# Mutating a minibinder against a *Cohaesibacter* phage tail assembly chaperone

The target was a phage tail assembly chaperone protein (E, or 41 or 14) from *Cohaesibacter*: MQINELTGEVSVTLGGKDFTLQATLPRVAALMAELQISGLKQLHFMAAVHDPRLTYAGIKCLAGPDSKGAADGLLFGATSEEADAAIVAALAAGMPEAKSQPGKPGGEATASPSDA

The starting binder was an 81-residue minibinder: SSKLGRLTAILLVKILGYFETVDELKEFAKELQDYADGLKKSEKGSDFGMSKKEKKELIANIELIIKLIDKYREKMIAEAN

Co-folded model of the target and the binder:
């Protein structure tokens, strides 16, 4: 699984098929419609608890047009953890910075030095 | 090191950034508990196609997140001093 932090694209292989996920506004709106939810908080919470209703819908709705059709034949099971990881990564990469900083790092300088 | 666990932690930190006050976090935790309680009271074992095992695991994950919110709220209070 590869995460492009500049674009928010997440590349993943599930069941031998390649997907590129991205949490664009239209795709997130389609995902919320499919899950019949009306709020981003609820969507992000479902991802954080690894809600199985999100696992398939998330791959289907967040996939770009080149890979979206591959979701129809996807069998879950041994790959569900990797699918959940890709959805979590895509949603996190698509989120803006926190509104008023209850404990978030600010800016890219969390990059502070070094990590690593 | 679990990849899903680390990515979930990053997502949770960003989710907590939606909340400006300790009271907002408290209300969110209450909403999550109401959801978990509703799942516990459902007579269908396979709501939306979930097995009874999957439903039990979902409830446990929700309750774990509630505990993490409570710990985060305690840290917010301590750091405000």
């Amino acid at each position: 699984m590869q995460i492009n932090e500049l674009t928010g694209e997440v590349s993943v292989t599930l069941g031998g098929k390649d997907f590129t996920l991205q949490a664009t506004l239209p795709r997130v709106a389609a995902l919320m419609a499919e899950l019949q939810i009306s709020g981003l908080k609820q969507l992000h919470f479902m991802a954080a608890v690894h809600d199985p209703r999100l696992t398939y819908a998330g791959i289907k709705c967040l996939a770009g047009p080149d890979s979206k059709g591959a979701a129809d034949g996807l069998l879950f099971g041994a790959t569900s953890e990797e699918a959940d990881a890709a959805i979590v990564a895509a949603l996190a990469a698509g989120m803006p910075e926190a509104k008023s900083q209850p404990g978030k790092p600010g800016g890219e300088a969390t990059a502070s030095p070094s990590d690593a | 090191s679990s990849k899903l666990g680390r990515l979930t932690a990053i997502l949770l930190v960003k989710i907590l950034g939606y909340f400006e006050t300790v009271d907002e976090l408290k209300e969110f935790a209450k909403e999550l508990q109401d959801y978990a309680d509703g799942l516990k009271k459902s007579e269908k074992g396979s709501d939306f196609g979930m097995s009874k095992k999957e439903k039990k695991e979902l409830i446990a994950n929700i309750e774990l997140i509630i505990k993490l919110i409570d710990k985060y709220r305690e840290k917010m209070i301590a750091e405000a001093n």

All structures and binding effects here were predicted by computation, not measured in experiments.

## The site

The binder's first helix lay across a largely nonpolar target surface that included Ala47, Ala48, Ala85, Val88, Ala89, Ala92 and Met95. Alanine-rich surfaces let a neighbouring helix approach closely. The second and third helices covered target Phe45 and Val49, while target His50 and Arg53 supplied hydrogen bonds.

Each step mutated the working design, meaning the best sequence so far, and was judged against it.

## Step 1: I65V

Binder Ile65, in helix 3, rested against target Val49. Carrying I65V, the binder was predicted to attach more firmly, and this became the working design. Valine, one carbon smaller, only grazed target Val49, so the contacts did not explain the gain.

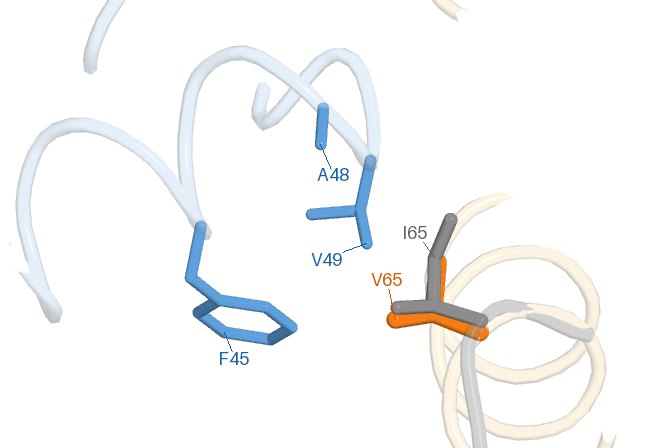
I65V beside target Phe45, Ala48 and Val49, with the old side chain gray, the new one orange and target residues blue. Dashes in these pictures mark polar contacts in a single prediction; the description keeps to bonds found in a majority of the models.

## Step 2: L11F+V65Y

Binder Leu11, in helix 1, sat among target Ala47, Ala48, Val88 and Ala92, while Val65 brushed target Val49. Given L11F+V65Y, the binder was expected to bind about as well as before, and neither mutation was kept.

The binder shifted. Phe11 reached target His44 and Leu91 but left Ala48, and Tyr65 skimmed target Ala48 and His50. Gains and losses, including binder Tyr35's lost hydrogen bond to target Arg53, may have cancelled out.

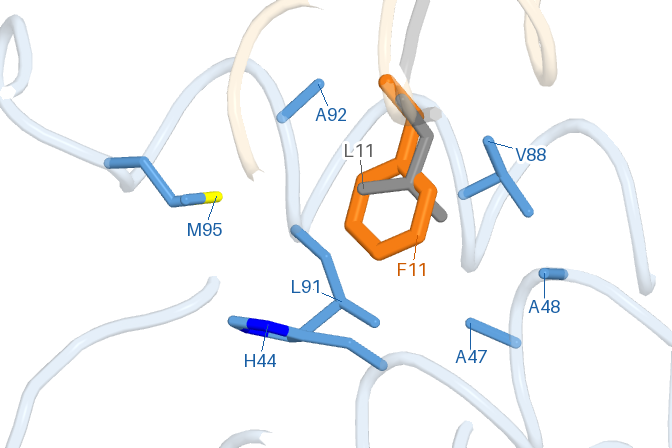
L11F among target His44, Ala47, Ala48, Val88, Leu91 and Ala92.

## Step 3: Y35E+L58F

Binder Tyr35, in helix 2, lay against target Phe45 and hydrogen-bonded to Arg53. Leu58, in helix 3, touched target Val49 and Asp51. Predicted binding under Y35E+L58F was severely impaired, and the pair was dropped.

No reliable bound arrangement emerged. Glutamate may have put a charge where an aromatic ring had covered nonpolar surface, or phenylalanine may have crowded its neighbours.

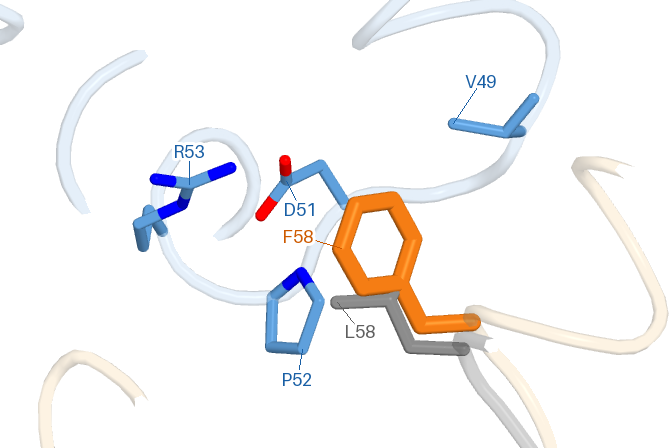
L58F near target Val49, Asp51, Pro52 and Arg53.

## Step 4: F28Y

Binder Phe28, in helix 2, contacted target Phe45. In the F28Y variant, modelled recognition of the target was far poorer than in the working design, which stayed unchanged.

The variant could not be placed with confidence. Tyrosine adds only a hydroxyl, which generally needs a hydrogen-bond partner when buried, but there were no trustworthy contacts to show whether that mattered.

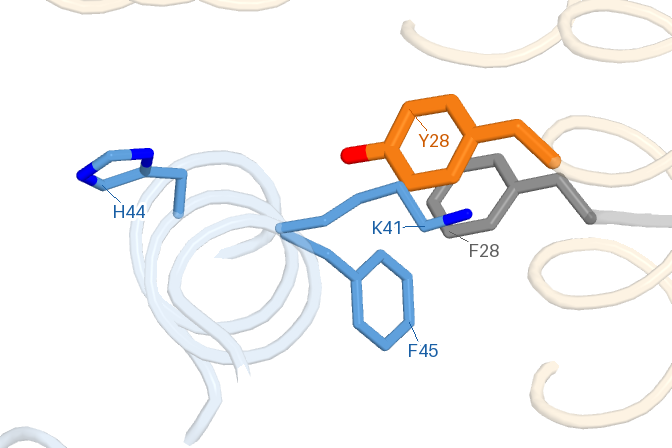
F28Y near target Lys41, His44 and Phe45.

## Step 5: E20R+Y35P

Binder Glu20, in the loop after helix 1, had no lasting target contact, whereas Tyr35 engaged target Phe45 and Arg53. The sequence containing E20R+Y35P was predicted to bind much more loosely and was discarded.

Its position on the target was uncertain. Proline removes the ring and lacks the backbone hydrogen that helices use, so it may have disrupted helix 2. The charge reversal could also have contributed.

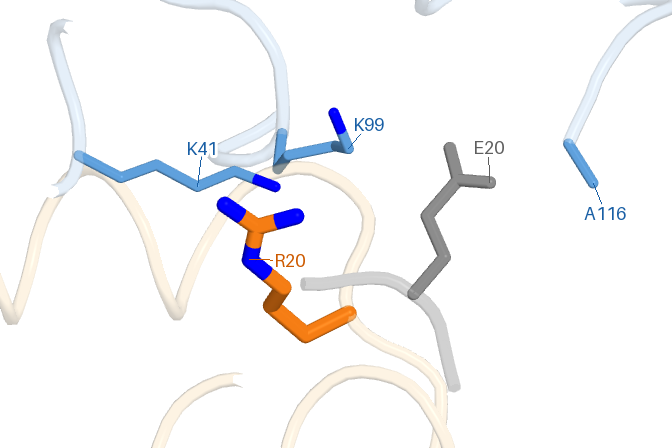
E20R laid onto the earlier design's pose, with target Lys41, Lys99 and Ala116.

## Step 6: L4I+T8M

Early in helix 1, binder Leu4 touched target His50, Glu81, Asp84 and Ala85, while Thr8 met target Ala48 and hydrogen-bonded to His50. The computed effect of L4I+T8M on binding was strongly negative, so both original residues stayed.

No dependable complex was obtained. Methionine is longer than threonine and lacks its hydroxyl, and isoleucine branches closer to the backbone than leucine. Either could have spoiled a close fit.

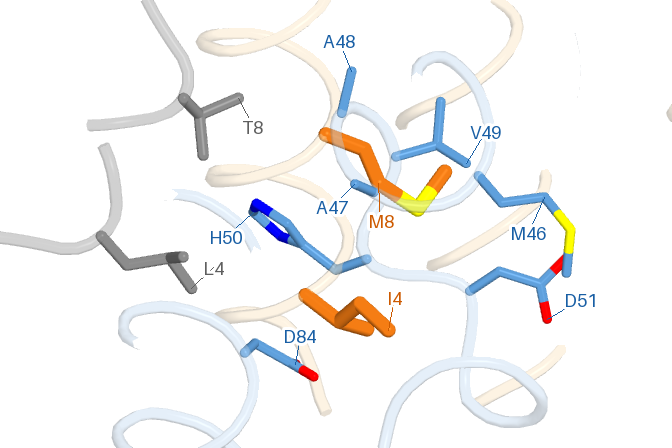
L4I+T8M laid onto the earlier design's pose, near target Ala47, Ala48, His50 and Asp84.

## Step 7: K14F+Y18W

Farther along helix 1, binder Lys14 contacted target Ala92 and Met95, and Tyr18 contacted target Met95, Pro96 and Ala98. They hydrogen-bonded to the target backbone at Ala92 and Pro96, respectively. Carrying K14F+Y18W, the binder was predicted to attach far less firmly, and the pair was rejected.

The binding geometry was unresolved. Added bulk and the loss of those hydrogen bonds were both plausible causes.

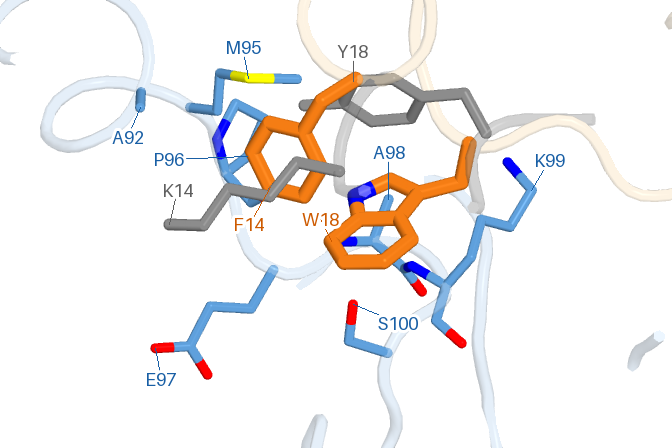
K14F+Y18W laid onto the earlier design's pose, beside target Ala92, Met95, Pro96 and Ala98.

## Step 8: I62V

Binder Ile62, in helix 3, leaned on target Phe45 and Val49. Given I62V, the binder was expected to bind much the same, so isoleucine remained. Valine kept both partners, suggesting that the extra carbon contributed little.

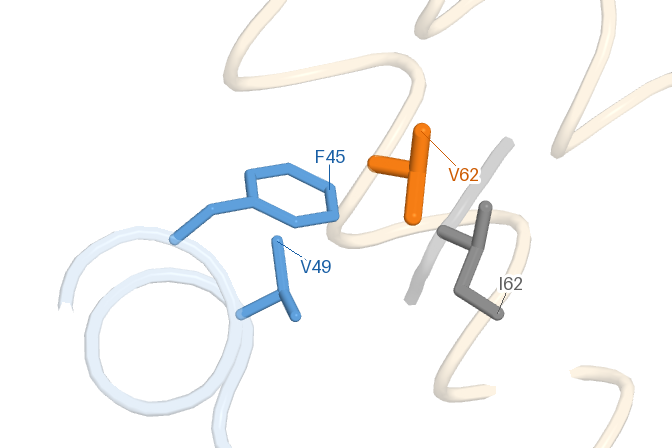
I62V beside target Phe45 and Val49.

## Step 9: G17P+F28Y

Binder Gly17, near the end of helix 1, grazed target Lys99, and Phe28 rested on target Phe45. Predicted binding under G17P+F28Y was improved, and both mutations entered the working design.

Pro17 made no persistent target contact. Tyr28 lay against target His44 and Phe45, hydrogen-bonding to the former and to the latter's backbone. Binder Ile15 gained target Met95, while contacts with target Pro52 and Arg53 were lost.

F28Y alone had fared badly, so proline made the difference, perhaps by reshaping the helix end so that tyrosine could find polar partners. A mutation's value can depend on its companions.

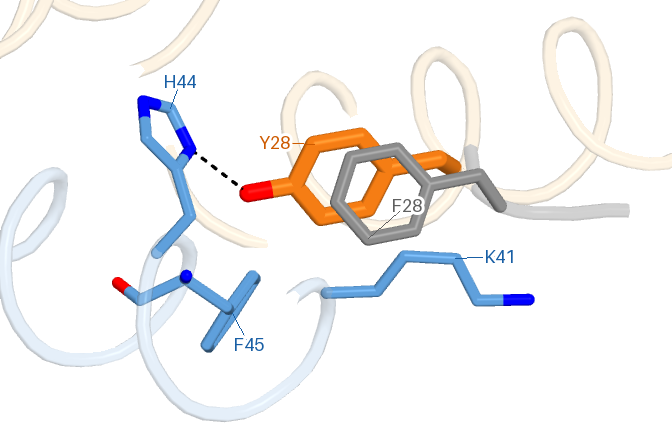
F28Y with target Lys41, His44 and Phe45.

## Step 10: L11F+D70N

Binder Leu11 now nestled among target His44, Val88, Leu91 and Ala92. Asp70, in helix 3, had no stable target contact. In the L11F+D70N variant, predicted recognition was far poorer than in the working design, and neither change was retained.

No convincing placement was found. Phe11 had been tolerated in step 2, so the rearranged interface may have left it less room, although D70N could not be excluded as the cause.

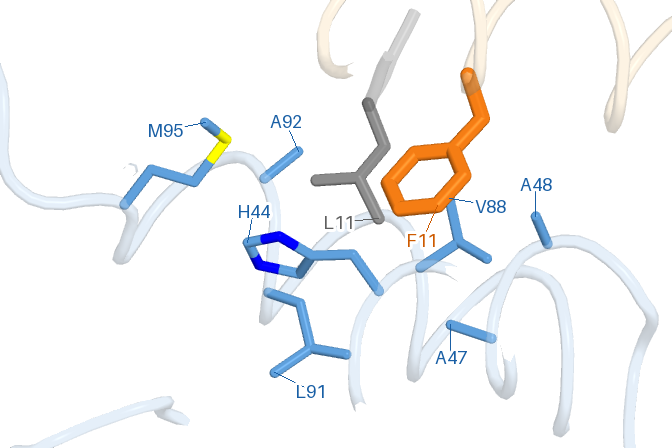
L11F surrounded by target His44, Val88, Leu91, Ala92 and Met95.

## Step 11: F19H+I62V

Binder loop residue Phe19 lay against target Lys41, while Ile62 now only brushed target Ala48 and Val49. The sequence containing F19H+I62V was computed to bind much more loosely and was set aside.

Its contacts could not be assigned reliably. Because I62V had been neutral earlier, albeit in another background, F19H was the likelier cause. The more polar histidine may have covered lysine's hydrocarbon stem poorly.

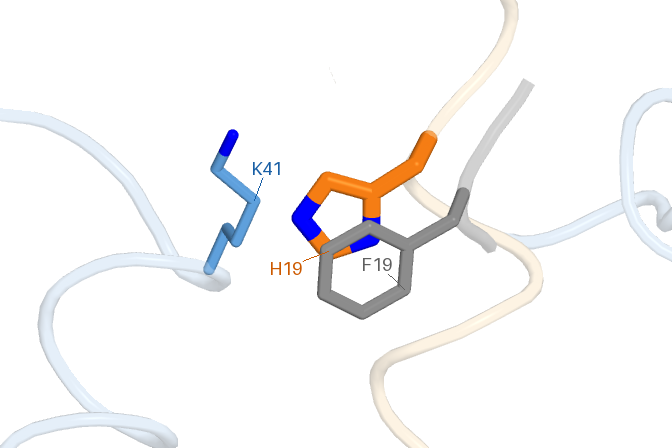
F19H beside target Lys41.

## Step 12: D37N+I62L

Binder Asp37, in helix 2, made no consistent target contact, and Ile62 lightly touched target Ala48 and Val49. The predicted effect of D37N+I62L on binding was positive, and both were carried forward.

Asn37 likewise had no lasting partner on the target, but Leu62 settled against target Ala48. Binder Glu31 gained a salt bridge to target Lys41, while Ile15 lost target Met95. Leucine's different branching may have fitted better, or removing a charge may have adjusted helix 2. Neither was tested alone.

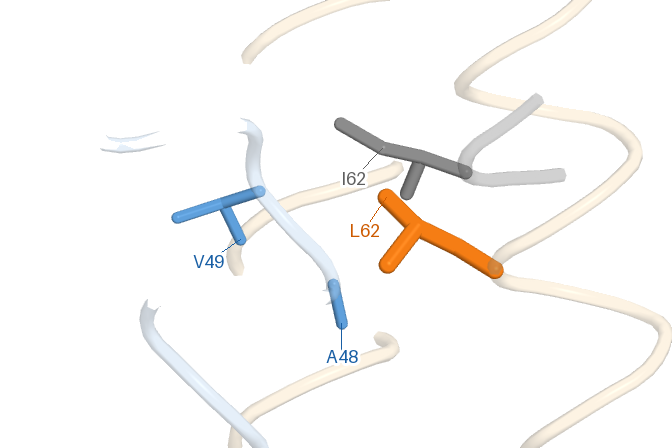
I62L beside target Ala48 and Val49.

## Step 13: K3Q+K75A

Binder Lys3, in helix 1, skimmed target Met1 and Ala85, and Lys75, in helix 3, just reached target Ser100. Carrying K3Q+K75A, the binder was expected to attach far less firmly, so both lysines stayed.

The modelled complex was unreliable, and such faint original contacts did not explain the loss. Removing positive charge might have reduced attraction to the target's acidic residues.

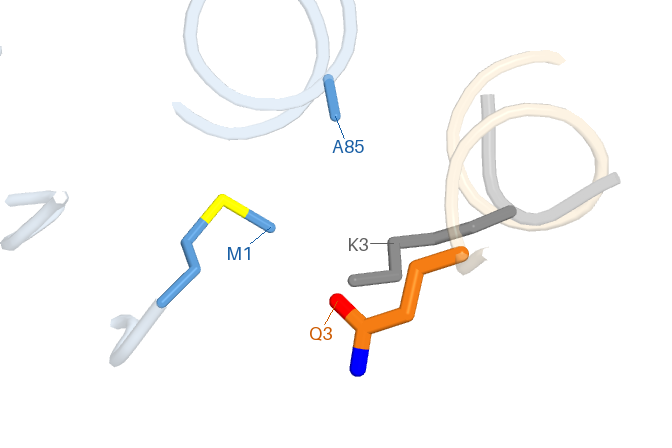
K3Q near target Met1 and Ala85.

## Step 14: T8D+L58I

Binder Thr8 now touched target His44 and Ala48, with a backbone hydrogen bond to that histidine. Leu58 rested on target His50. Modelled binding under T8D+L58I was greatly impaired, and the pair was dropped.

No bound position could be trusted. Burying aspartate's charge beside target Ala48 may have been costly, though isoleucine's altered shape could also have mattered.

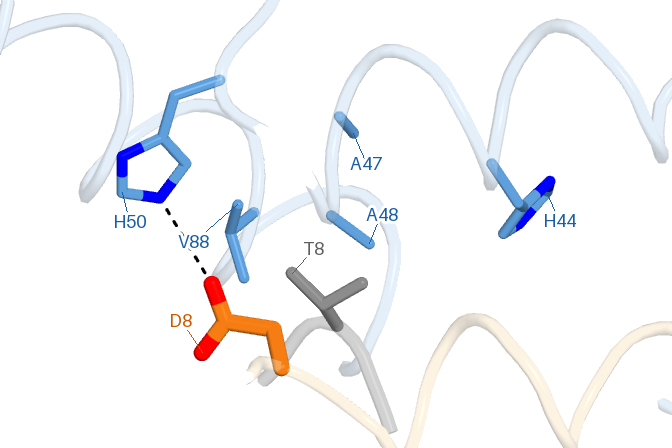
T8D among target His44, Ala47, Ala48, His50 and Val88.

## Step 15: K14V+I15Q

Binder Lys14 still touched target Ala92 and Met95 and hydrogen-bonded to the alanine's backbone. Its helix 1 neighbour Ile15 contacted target Leu40 and His44. In the K14V+I15Q variant, computed recognition was much poorer than in the working design, which was retained.

The variant had no well-defined position on the target. Valine cannot replace lysine's reach or side-chain hydrogen bonding, and glutamine brings polarity to a greasy contact, so either might have been responsible.

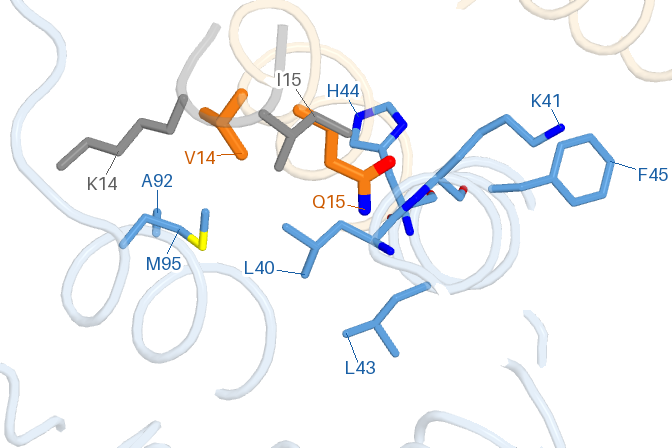
K14V+I15Q laid onto the earlier design's pose, near target Leu40, His44, Ala92 and Met95.

## Step 16: Y18F+V65Y

Binder Tyr18 touched target Leu40 and Met95, without its earlier hydrogen bond, and Val65 contacted target His44. The sequence containing Y18F+V65Y was predicted to bind more tightly and became the working design.

Phe18 lay on target Met95 and Pro96, while Tyr65 spanned target His44 and Ala48. Binder Leu4, Thr8 and Ile15 gained contacts with target Glu81, Ala47 and Met95, respectively. Shedding a hydroxyl that no longer bonded to the target and covering more surface at position 65 may both have helped. V65Y had brought no net gain alongside L11F, again suggesting that context mattered.

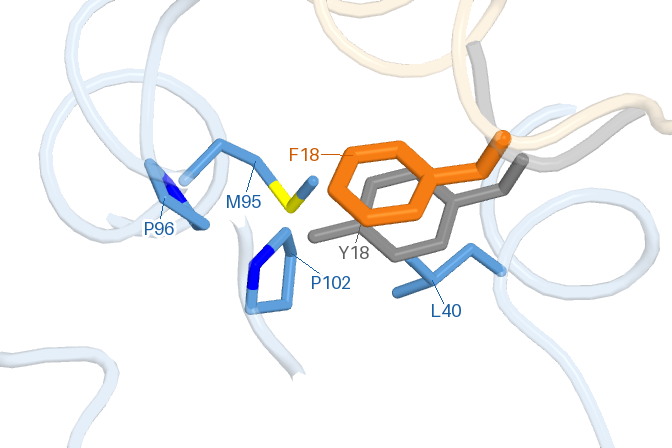
Y18F beside target Leu40, Met95, Pro96 and Pro102.

## The final design

The best design carried G17P+Y18F+F28Y+D37N+I62L+I65Y. It had a confidently modelled interface and was predicted to bind far better than the starting binder.

Its sequence was: SSKLGRLTAILLVKILPFFETVDELKEYAKELQDYANGLKKSEKGSDFGMSKKEKKELIANLELYIKLIDKYREKMIAEAN

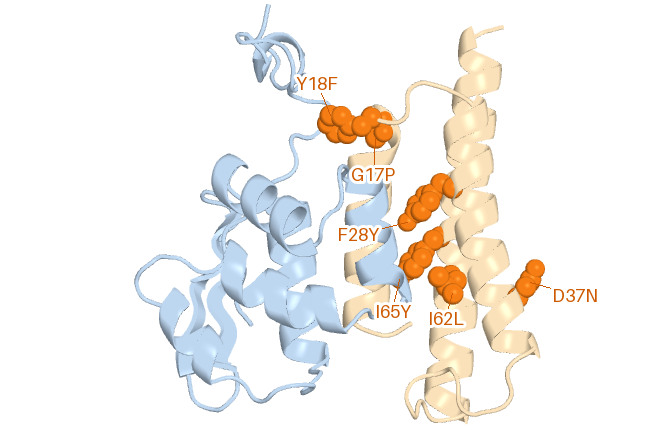
The final complex, with the target pale blue, the binder pale orange and side chains differing from the start as orange spheres.

## What this target wants from a binder

The predictions favored a largely aliphatic face on helix 1. Binder Leu4, Leu7, Leu11 and Ile15 covered the target helices around His44, Val88 and Ala92, with compact Thr8 against target Ala47 and Ala48. Binder Lys14 hydrogen-bonded to the target backbone, and the rings of Phe18 and Phe19 covered target Met95 and Lys41, respectively.

On helix 2, they favored Tyr28 hydrogen-bonding to target His44, but only with Pro17 present. Binder Leu32 and Tyr35 covered target Phe45, and acidic Glu31 paired with target Lys41. On helix 3, Leu58 met target His50, while Leu62 and Tyr65, each adopted with another mutation, covered target Ala48.

The predictions disfavored variants that put charge or polarity into nonpolar contacts, placed proline at binder position 35, replaced Thr8 or Lys14, or removed Lys3 and Lys75 together. These warnings came from paired mutations, so they apply most securely to the combinations tried.